# Mutations in a minibinder against a lipocalin-like protein

The target is a lipocalin-like domain-containing protein from Flavobacteriales.

Target sequence: MKISATKIKTLQVLLLLTCSLLSLSCDNNQKRTEIKQELLTGSWKDTSPSALHFTLFNDGTARSDNMKTLLYKNWSVKGNQITFTVESIGNGTSSTDKITYIVEKLTDKEMVLRSGESIYKYKKK

Starting minibinder: MSRFEELLEKAKKPDSKPDIVTKEEFDRIVEEAEKEGYFVIPIPVPDEDPNAPLYKLFVRKDGEPLDIIFIRVRVLN

Predicted complex (target, then binder):
């Protein structure tokens, strides 16, 4: 996709409006596009090849269910995105990462998360 | 024991440090792991070394998550 001078001006306006719209979007997202946190809490089986199972708690904490060196610690939702805080342990060290996914599907039994081209599917235990 | 399995054992040691490899060595290590039945996902780790970016390898085999390997991959000039 080529970006023309007119589209560059539109992108600049969108960036500025994004700051203002984040304030307005917090209100609108709470009312129109709110992800129901009750659907997110609970234990999830990862059916993708990575098989990283986790439990999400109402207080925003998380627990890894099947791995000792990759630990889900926290989760939060903003708009249609979920952000995990994940700790990785290896080689006498650790790293903490925040990973944000788009919530493409959420029901009481299924969750689909997207990161770029990658799709992760979960079933509630 | 393969190069990948040596890295996996090394990663468990608290006094070990990430290996530094070329891109070609990295690709061979991942190919070797896959031939041996491991599932390996490389995940970049933000840090301040632009010449040897840090990655963590999430390692799984036979439906079991196993471990994390930290490794650095040299950038070709």
């Amino acid at each position: 996709m080529k970006i023309s001078a007119t589209k560059i001006k539109t992108l600049q306006v969108l960036l500025l409006l994004t700051c203002s719209l984040l304030s307005l979007s917090c209100d609108n997202n709470q009312k129109r596009t709110e992800i129901k946190q009750e659907l997110l809490t609970g234990s999830w089986k990862d059916t993708s090849p990575s098989a990283l199972h986790f439990t999400l708690f109402n207080d925003g904490t998380a627990r890894s269910d099947n791995m000792k060196t990759l630990l889900y610690k926290n989760w939060s939702v903003k708009g249609n995105q979920i952000t995990f805080t994940v700790e990785s342990i290896g080689n006498g060290t650790s790293s903490t990462d925040k990973i944000t996914y788009i919530v493409e599907k959420l029901t009481d039994k299924e969750m689909v998360l997207r990161s770029g081209e990658s799709i992760y599917k979960y079933k509630k235990k | 024991m393969s190069r990948f399995e040596e890295l996996l054992e090394k990663a468990k040691k608290p006094d070990s440090k990430p290996d530094i490899v070329t891109k070609e060595e990295f690709d061979r290590i991942v190919e070797e792991a896959e031939k041996e039945g491991y599932f390996v996902i490389p995940i970049p780790v933000p840090d301040e070394d632009p010449n040897a970016p840090l990655y963590k390898l999430f390692v799984r085999k036979d439906g079991e998550p196993l471990d994390i390997i930290f490794i650095r991959v040299r950038v070709l000039n």

All structures and effects on binding described here are computer predictions, not measurements.

## Binder strands 2 and 3

Step 1 makes the mutation K56R in the starting binder, which is the initial working design. Binder K56, on strand 2, lies against target S88, hydrogen-bonds to it and forms a salt bridge with target D97. The variant is predicted to bind far worse, and no reliable complex emerges. Arginine keeps the positive charge, so its bulkier tip and different hydrogen-bond geometry may be the difficulty.

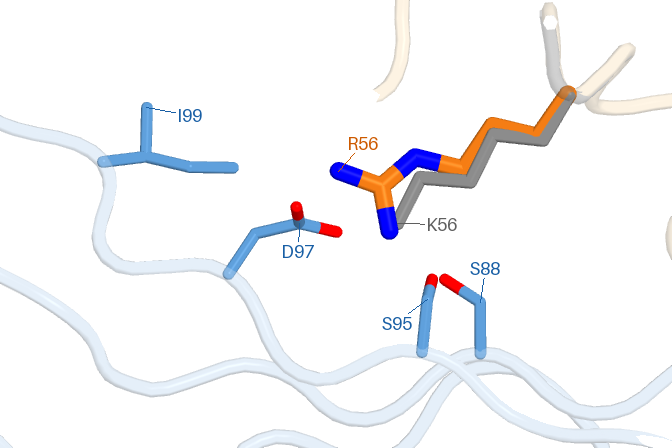
Binder mutation K56R, with the old side chain in gray, the new one in orange, and target S88, S95, D97 and I99 in blue. Only one of the repeated predictions is pictured each time, with dashes for its possible hydrogen bonds; the description keeps to bonds found in a majority of the models.

Step 2 tests L66H on strand 3, where the leucine only grazes target M67 and T69. Predicted binding is far worse, and the binder's placement becomes uncertain. Such light contacts do not explain so large an effect.

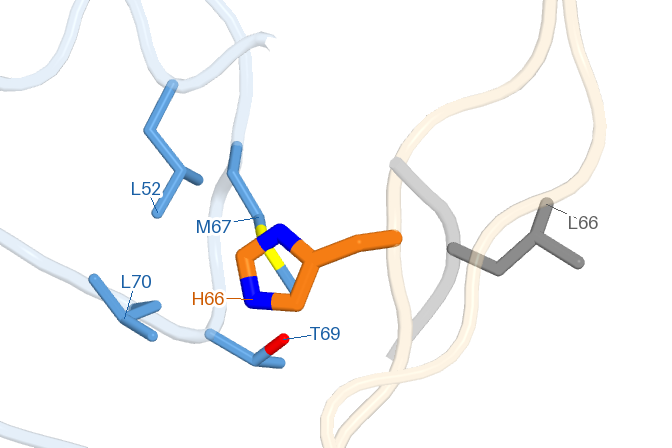
Binder mutation L66H beside target L52, M67, T69 and L70.

In step 3, F70H replaces a ring that rests on target S88, I89, G90, N91 and S95, at a residue whose backbone hydrogen-bonds to N91. This variant is predicted to bind worse and is not kept. Its contacts cannot be assigned with confidence, but the smaller, more polar histidine ring probably covers this stretch less well.

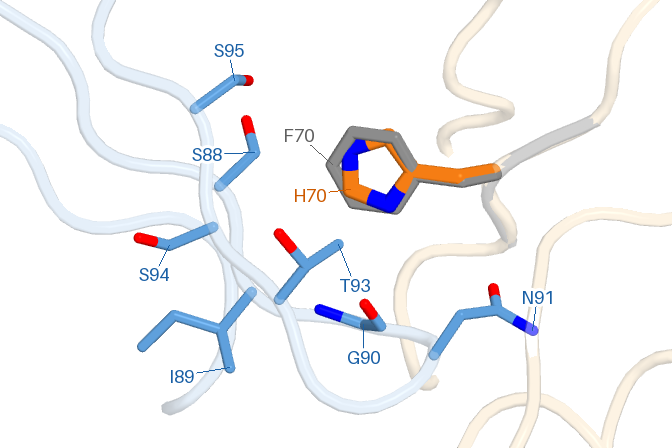
Binder mutation F70H with target S88 to N91 and T93 to S95.

Step 4 introduces I68F, also on strand 3, where the isoleucine sits against target M67, T69, L70 and S88. The variant is predicted to bind far better and becomes the working design. F68 touches target T69, L70 and S88, and the binder shifts. Binder R60 gains a hydrogen bond to the backbone of target S50, while binder L66 settles against target M67 and makes a backbone hydrogen bond to T69. Binder F58 leaves target S50, L52 and M67. A broad, flat ring plausibly fills the site better than a branched chain, though the rearrangement may contribute.

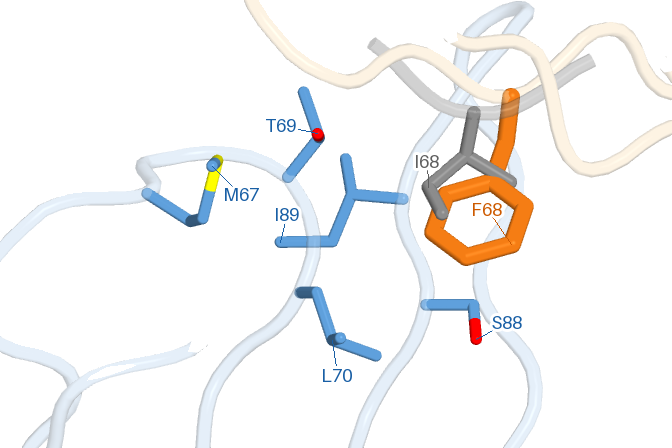
Binder mutation I68F among target M67, T69, L70, S88 and I89.

Step 5, F68Y, adds a hydroxyl to the ring lying on target T69, L70 and S88. The prediction is for far worse binding, so F68 stays. Tyrosine retains those neighbors and adds target M67, but the contacts just gained by binder R60 and L66 disappear. Instead, R60 bonds to the backbone of target P49, and binder F58 and P65 meet target M67 and L52, respectively. The hydroxyl may be costly to bury without a hydrogen-bond partner.

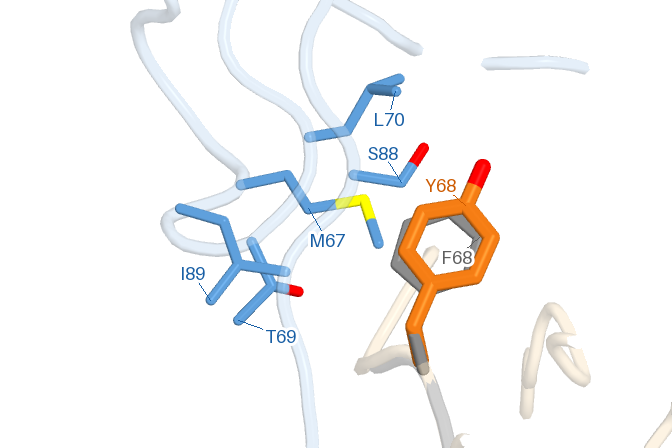
Binder mutation F68Y with target M67, T69, L70, S88 and I89.

## Around the target's S50 and N91 loops

Step 6 combines K17E/R60Y/D67P. Binder K17, in a loop, brushes target N91, binder R60 bonds to the backbone of target S50, and binder D67 lightly touches target T69. The combination is predicted to bind far worse, with no dependable bound arrangement, and is dropped. Proline lacks a backbone NH and could distort strand 3, but its effect cannot be separated from the other mutations.

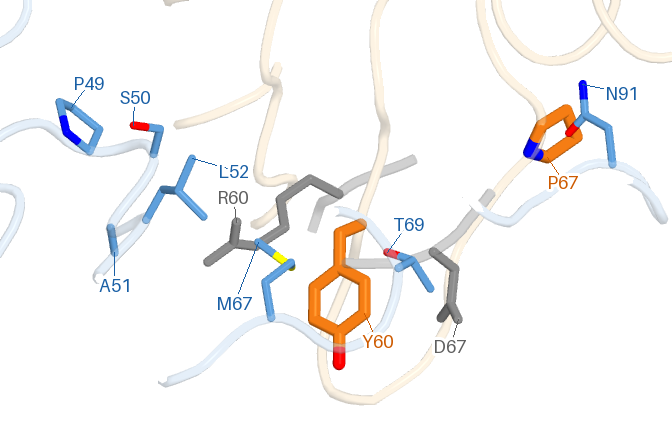
Binder mutations R60Y and D67P near target P49 to L52, M67, T69 and N91.

Step 7 makes K17R/R60M/F70Y. Binder K17 and R60 start with the same contacts as in step 6, and F70 lies across target S88 to N91 and T93 to S95. Predicted binding is better, and all three mutations enter the working design.

Binder R17 still only grazes target N91, and M60 trades the hydrogen bond for packing against target S50. Binder Y70 keeps the backbone bond to target N91 and adds hydrogen bonds to the backbones of target S88 and S95 and to the S95 side chain. Elsewhere, binder I41 meets V13 and L14 of the target helix, and binder F58 meets its L17. Binder V45 loses its packing with target S95, and binder L66 its contacts with target M67 and T69. A tyrosine with polar partners is an attractive explanation, but no mutation is tested alone.

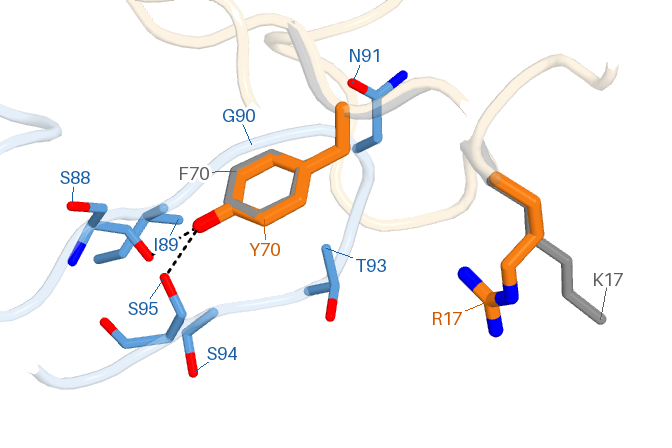
Binder mutations F70Y and K17R with target S88 to N91 and T93 to S95.

## The target's strands and their surroundings

Step 8 places V45Y in a binder loop, where valine has only marginal contact with target S95. The variant is predicted to bind far worse and cannot be positioned reliably. There may be too little room here for an aromatic ring.

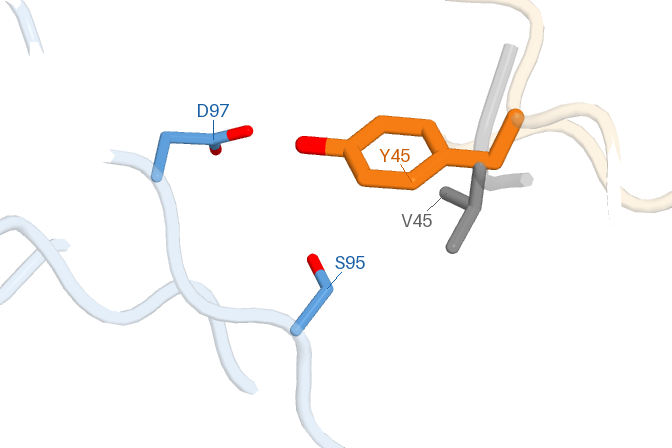
Binder mutation V45Y near target S95 and D97.

Step 9 tests F68L. In the current working design, the phenylalanine contacts target L17, M67, T69, L70 and S88. With leucine, the binder is predicted to bind far worse. L68 keeps these neighbors except for L17 on the helix. The hydrogen bonds from binder K56 to target S95 and from binder D67 to target T69 are lost, as is the packing of binder P65 against target A51. Hydrophobicity alone appears insufficient, and the ring's reach and shape probably matter.

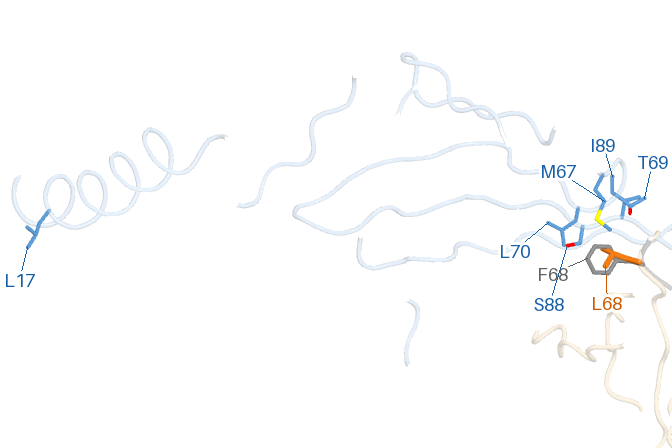
Binder mutation F68L among target L17, M67, T69, L70 and S88.

Step 10 applies K56E/F58R/Y70E. Binder K56 bonds to target S88 and S95 and pairs with D97, binder F58 nestles among target V13, L17, L52 and M67, and binder Y70 covers the strands flanking target N91. Far worse binding is predicted, and no credible complex is obtained. Each mutation offers a possible cause: like charges meet at target D97, a charge enters a nonpolar cluster, and a well-connected ring is removed.

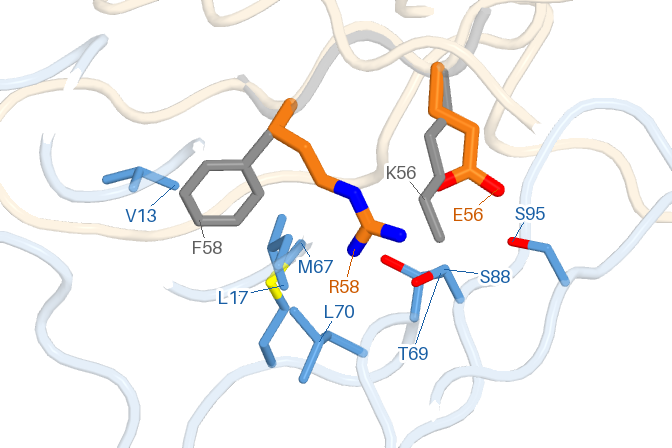
Binder mutations F58R and K56E with target V13, L17, M67, S88 and S95.

## Binder strand 1 and the interface edges

In step 11, F39V shrinks a strand 1 side chain that leans on T6 of the target helix. Predicted binding is about the same, and the working design keeps F39. Valine makes no lasting contact with the target, which suggests that the T6 contact contributes little.

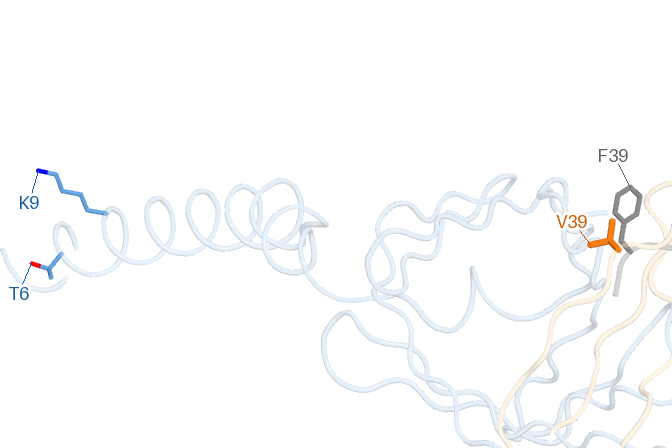
Binder mutation F39V beside target T6 and K9.

Step 12, V40Y, alters the adjacent residue, which has no consistent target contact. The variant is predicted to bind far worse. It docks differently, with Y40 just reaching target S118 and Y120. No lost valine contact accounts for this, although the larger side chain might disturb the binder's own packing.

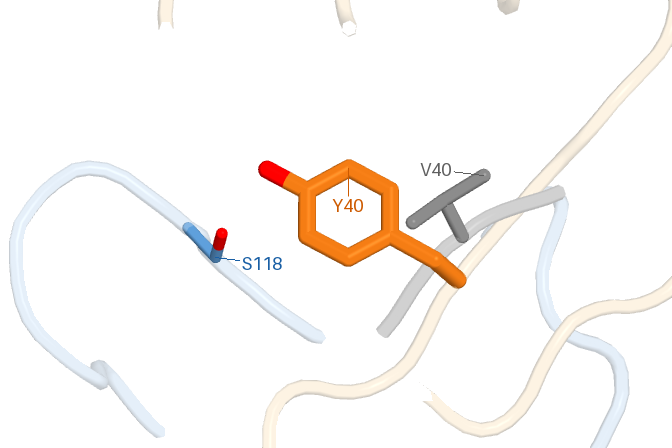
Binder mutation V40Y with target S118.

Step 13 combines A11Q/V40N/Y70L. Binder A11, on helix 1, shares a backbone-to-backbone hydrogen bond with target N91. Binder V40 stays clear of the target, and Y70 packs against and bonds to target S88, N91 and S95. The result is far worse predicted binding, without a trustworthy placement. Leucine cannot supply tyrosine's side-chain hydrogen bonds, and asparagine generally suits a strand less well than valine, but the individual effects are unresolved.

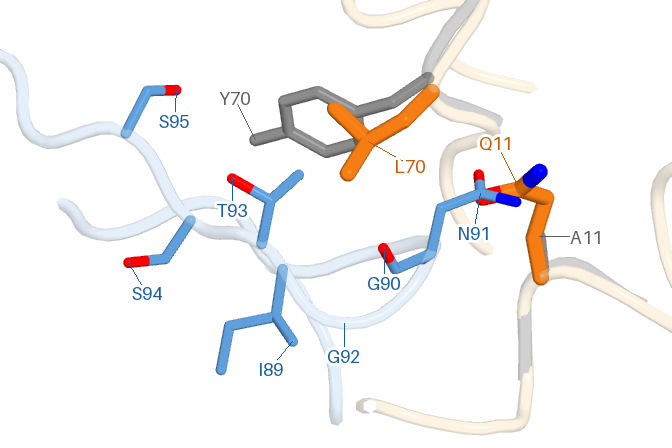
Binder mutations Y70L and A11Q along target I89 to S95.

Step 14 makes F39R/E64D/D67P. Binder F39 rests on target T6, binder E64 skims target N66, and binder D67 hydrogen-bonds to target T69. This design is predicted to bind far worse. It adopts another orientation, in which R39 lies against target M67, D64 has no stable contact and P67 grazes target N91. D67P also appears in step 6, which casts suspicion on the proline without isolating it.

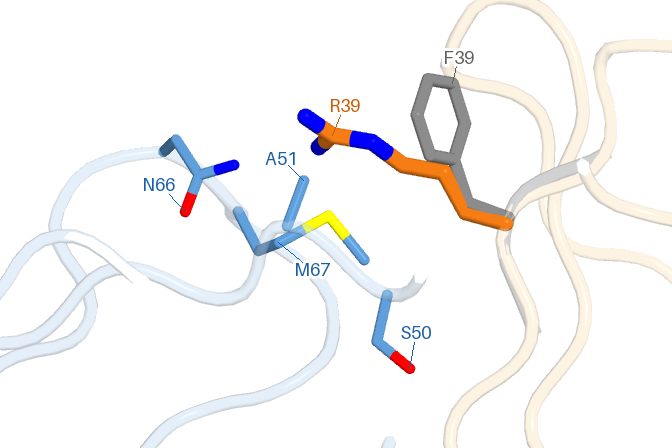
Binder mutation F39R near target S50, A51, N66 and M67.

## Near target L17 and S95

Step 15 tests F58N on strand 2, replacing the ring that sits among target V13, L17, L52 and M67. Binding is predicted to be far worse, and the complex is left poorly defined. A small polar amide is probably unable to bridge these nonpolar side chains of the target's helix and loops.

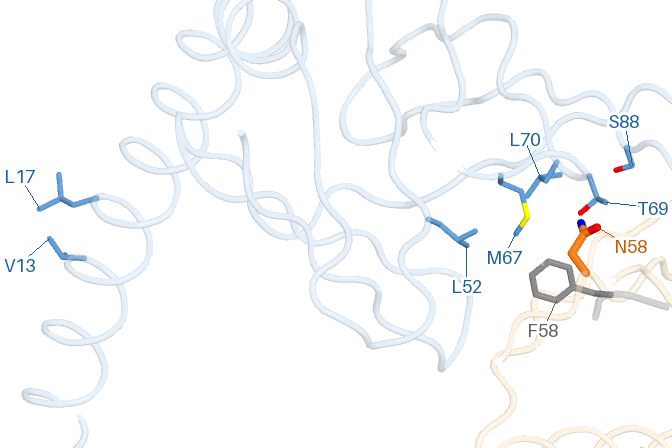
Binder mutation F58N among target V13, L17, L52 and M67.

Step 16, V45I, slightly enlarges the loop residue that brushes target S95. Predicted binding is essentially unchanged, so V45 is retained. Isoleucine does pack against S95, but one extra methylene beside a small polar residue seems to add little.

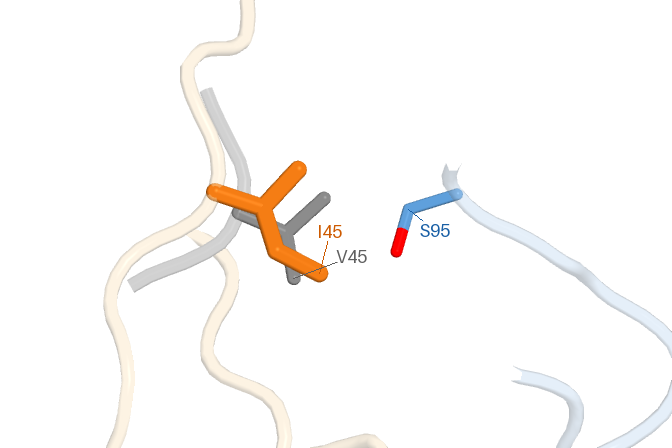
Binder mutation V45I beside target S95.

## The resulting interface

The best design is the working design from step 7. It carries K17R/R60M/I68F/F70Y and is predicted to bind far better than the starting binder, with a confidently modelled interface.

Final sequence: MSRFEELLEKAKKPDSRPDIVTKEEFDRIVEEAEKEGYFVIPIPVPDEDPNAPLYKLFVMKDGEPLDFIYIRVRVLN

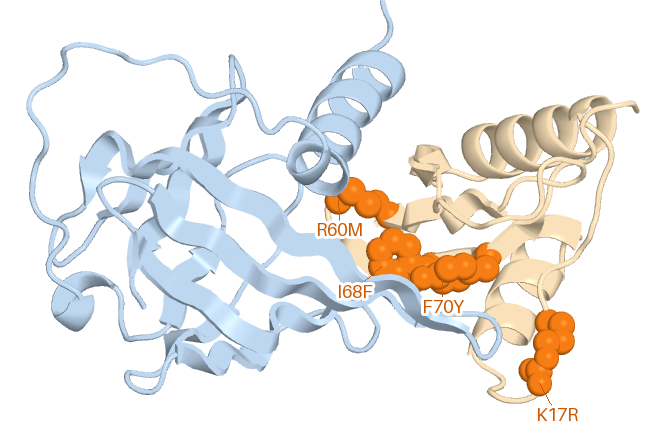
The whole final complex, with the target in pale blue, the binder in pale orange and side chains that differ from the start as orange spheres.

The predictions favor a binder that presents nonpolar rings to the patch around target L17, M67 and L70. Phenylalanine at binder position 68 is the clearest preference, far ahead of isoleucine, leucine and tyrosine. Binder F58 is likewise strongly favored over asparagine. Binder I41 and I43 extend the nonpolar contact along the target helix, although neither is varied.

Along target S88 to D97, the predictions favor packing combined with polar bonds. Binder position 56 prefers lysine opposite target D97, even over arginine. Position 70 suits a large aromatic ring, and tyrosine there adds hydrogen bonds, though its predicted benefit is seen only together with K17R and R60M. Binder A11, S16 and Y70 hold target N91 through hydrogen bonds.

At the edges, F39V and V45I are tolerated without predicted gain. The predictions argue against tyrosine at binder positions 40, 45 and 68, histidine at 66 and 70, and polar replacements for F58. Proline at 67, glutamate at 56, and glutamate or leucine at 70 also look best avoided, though that evidence comes only from combined mutations.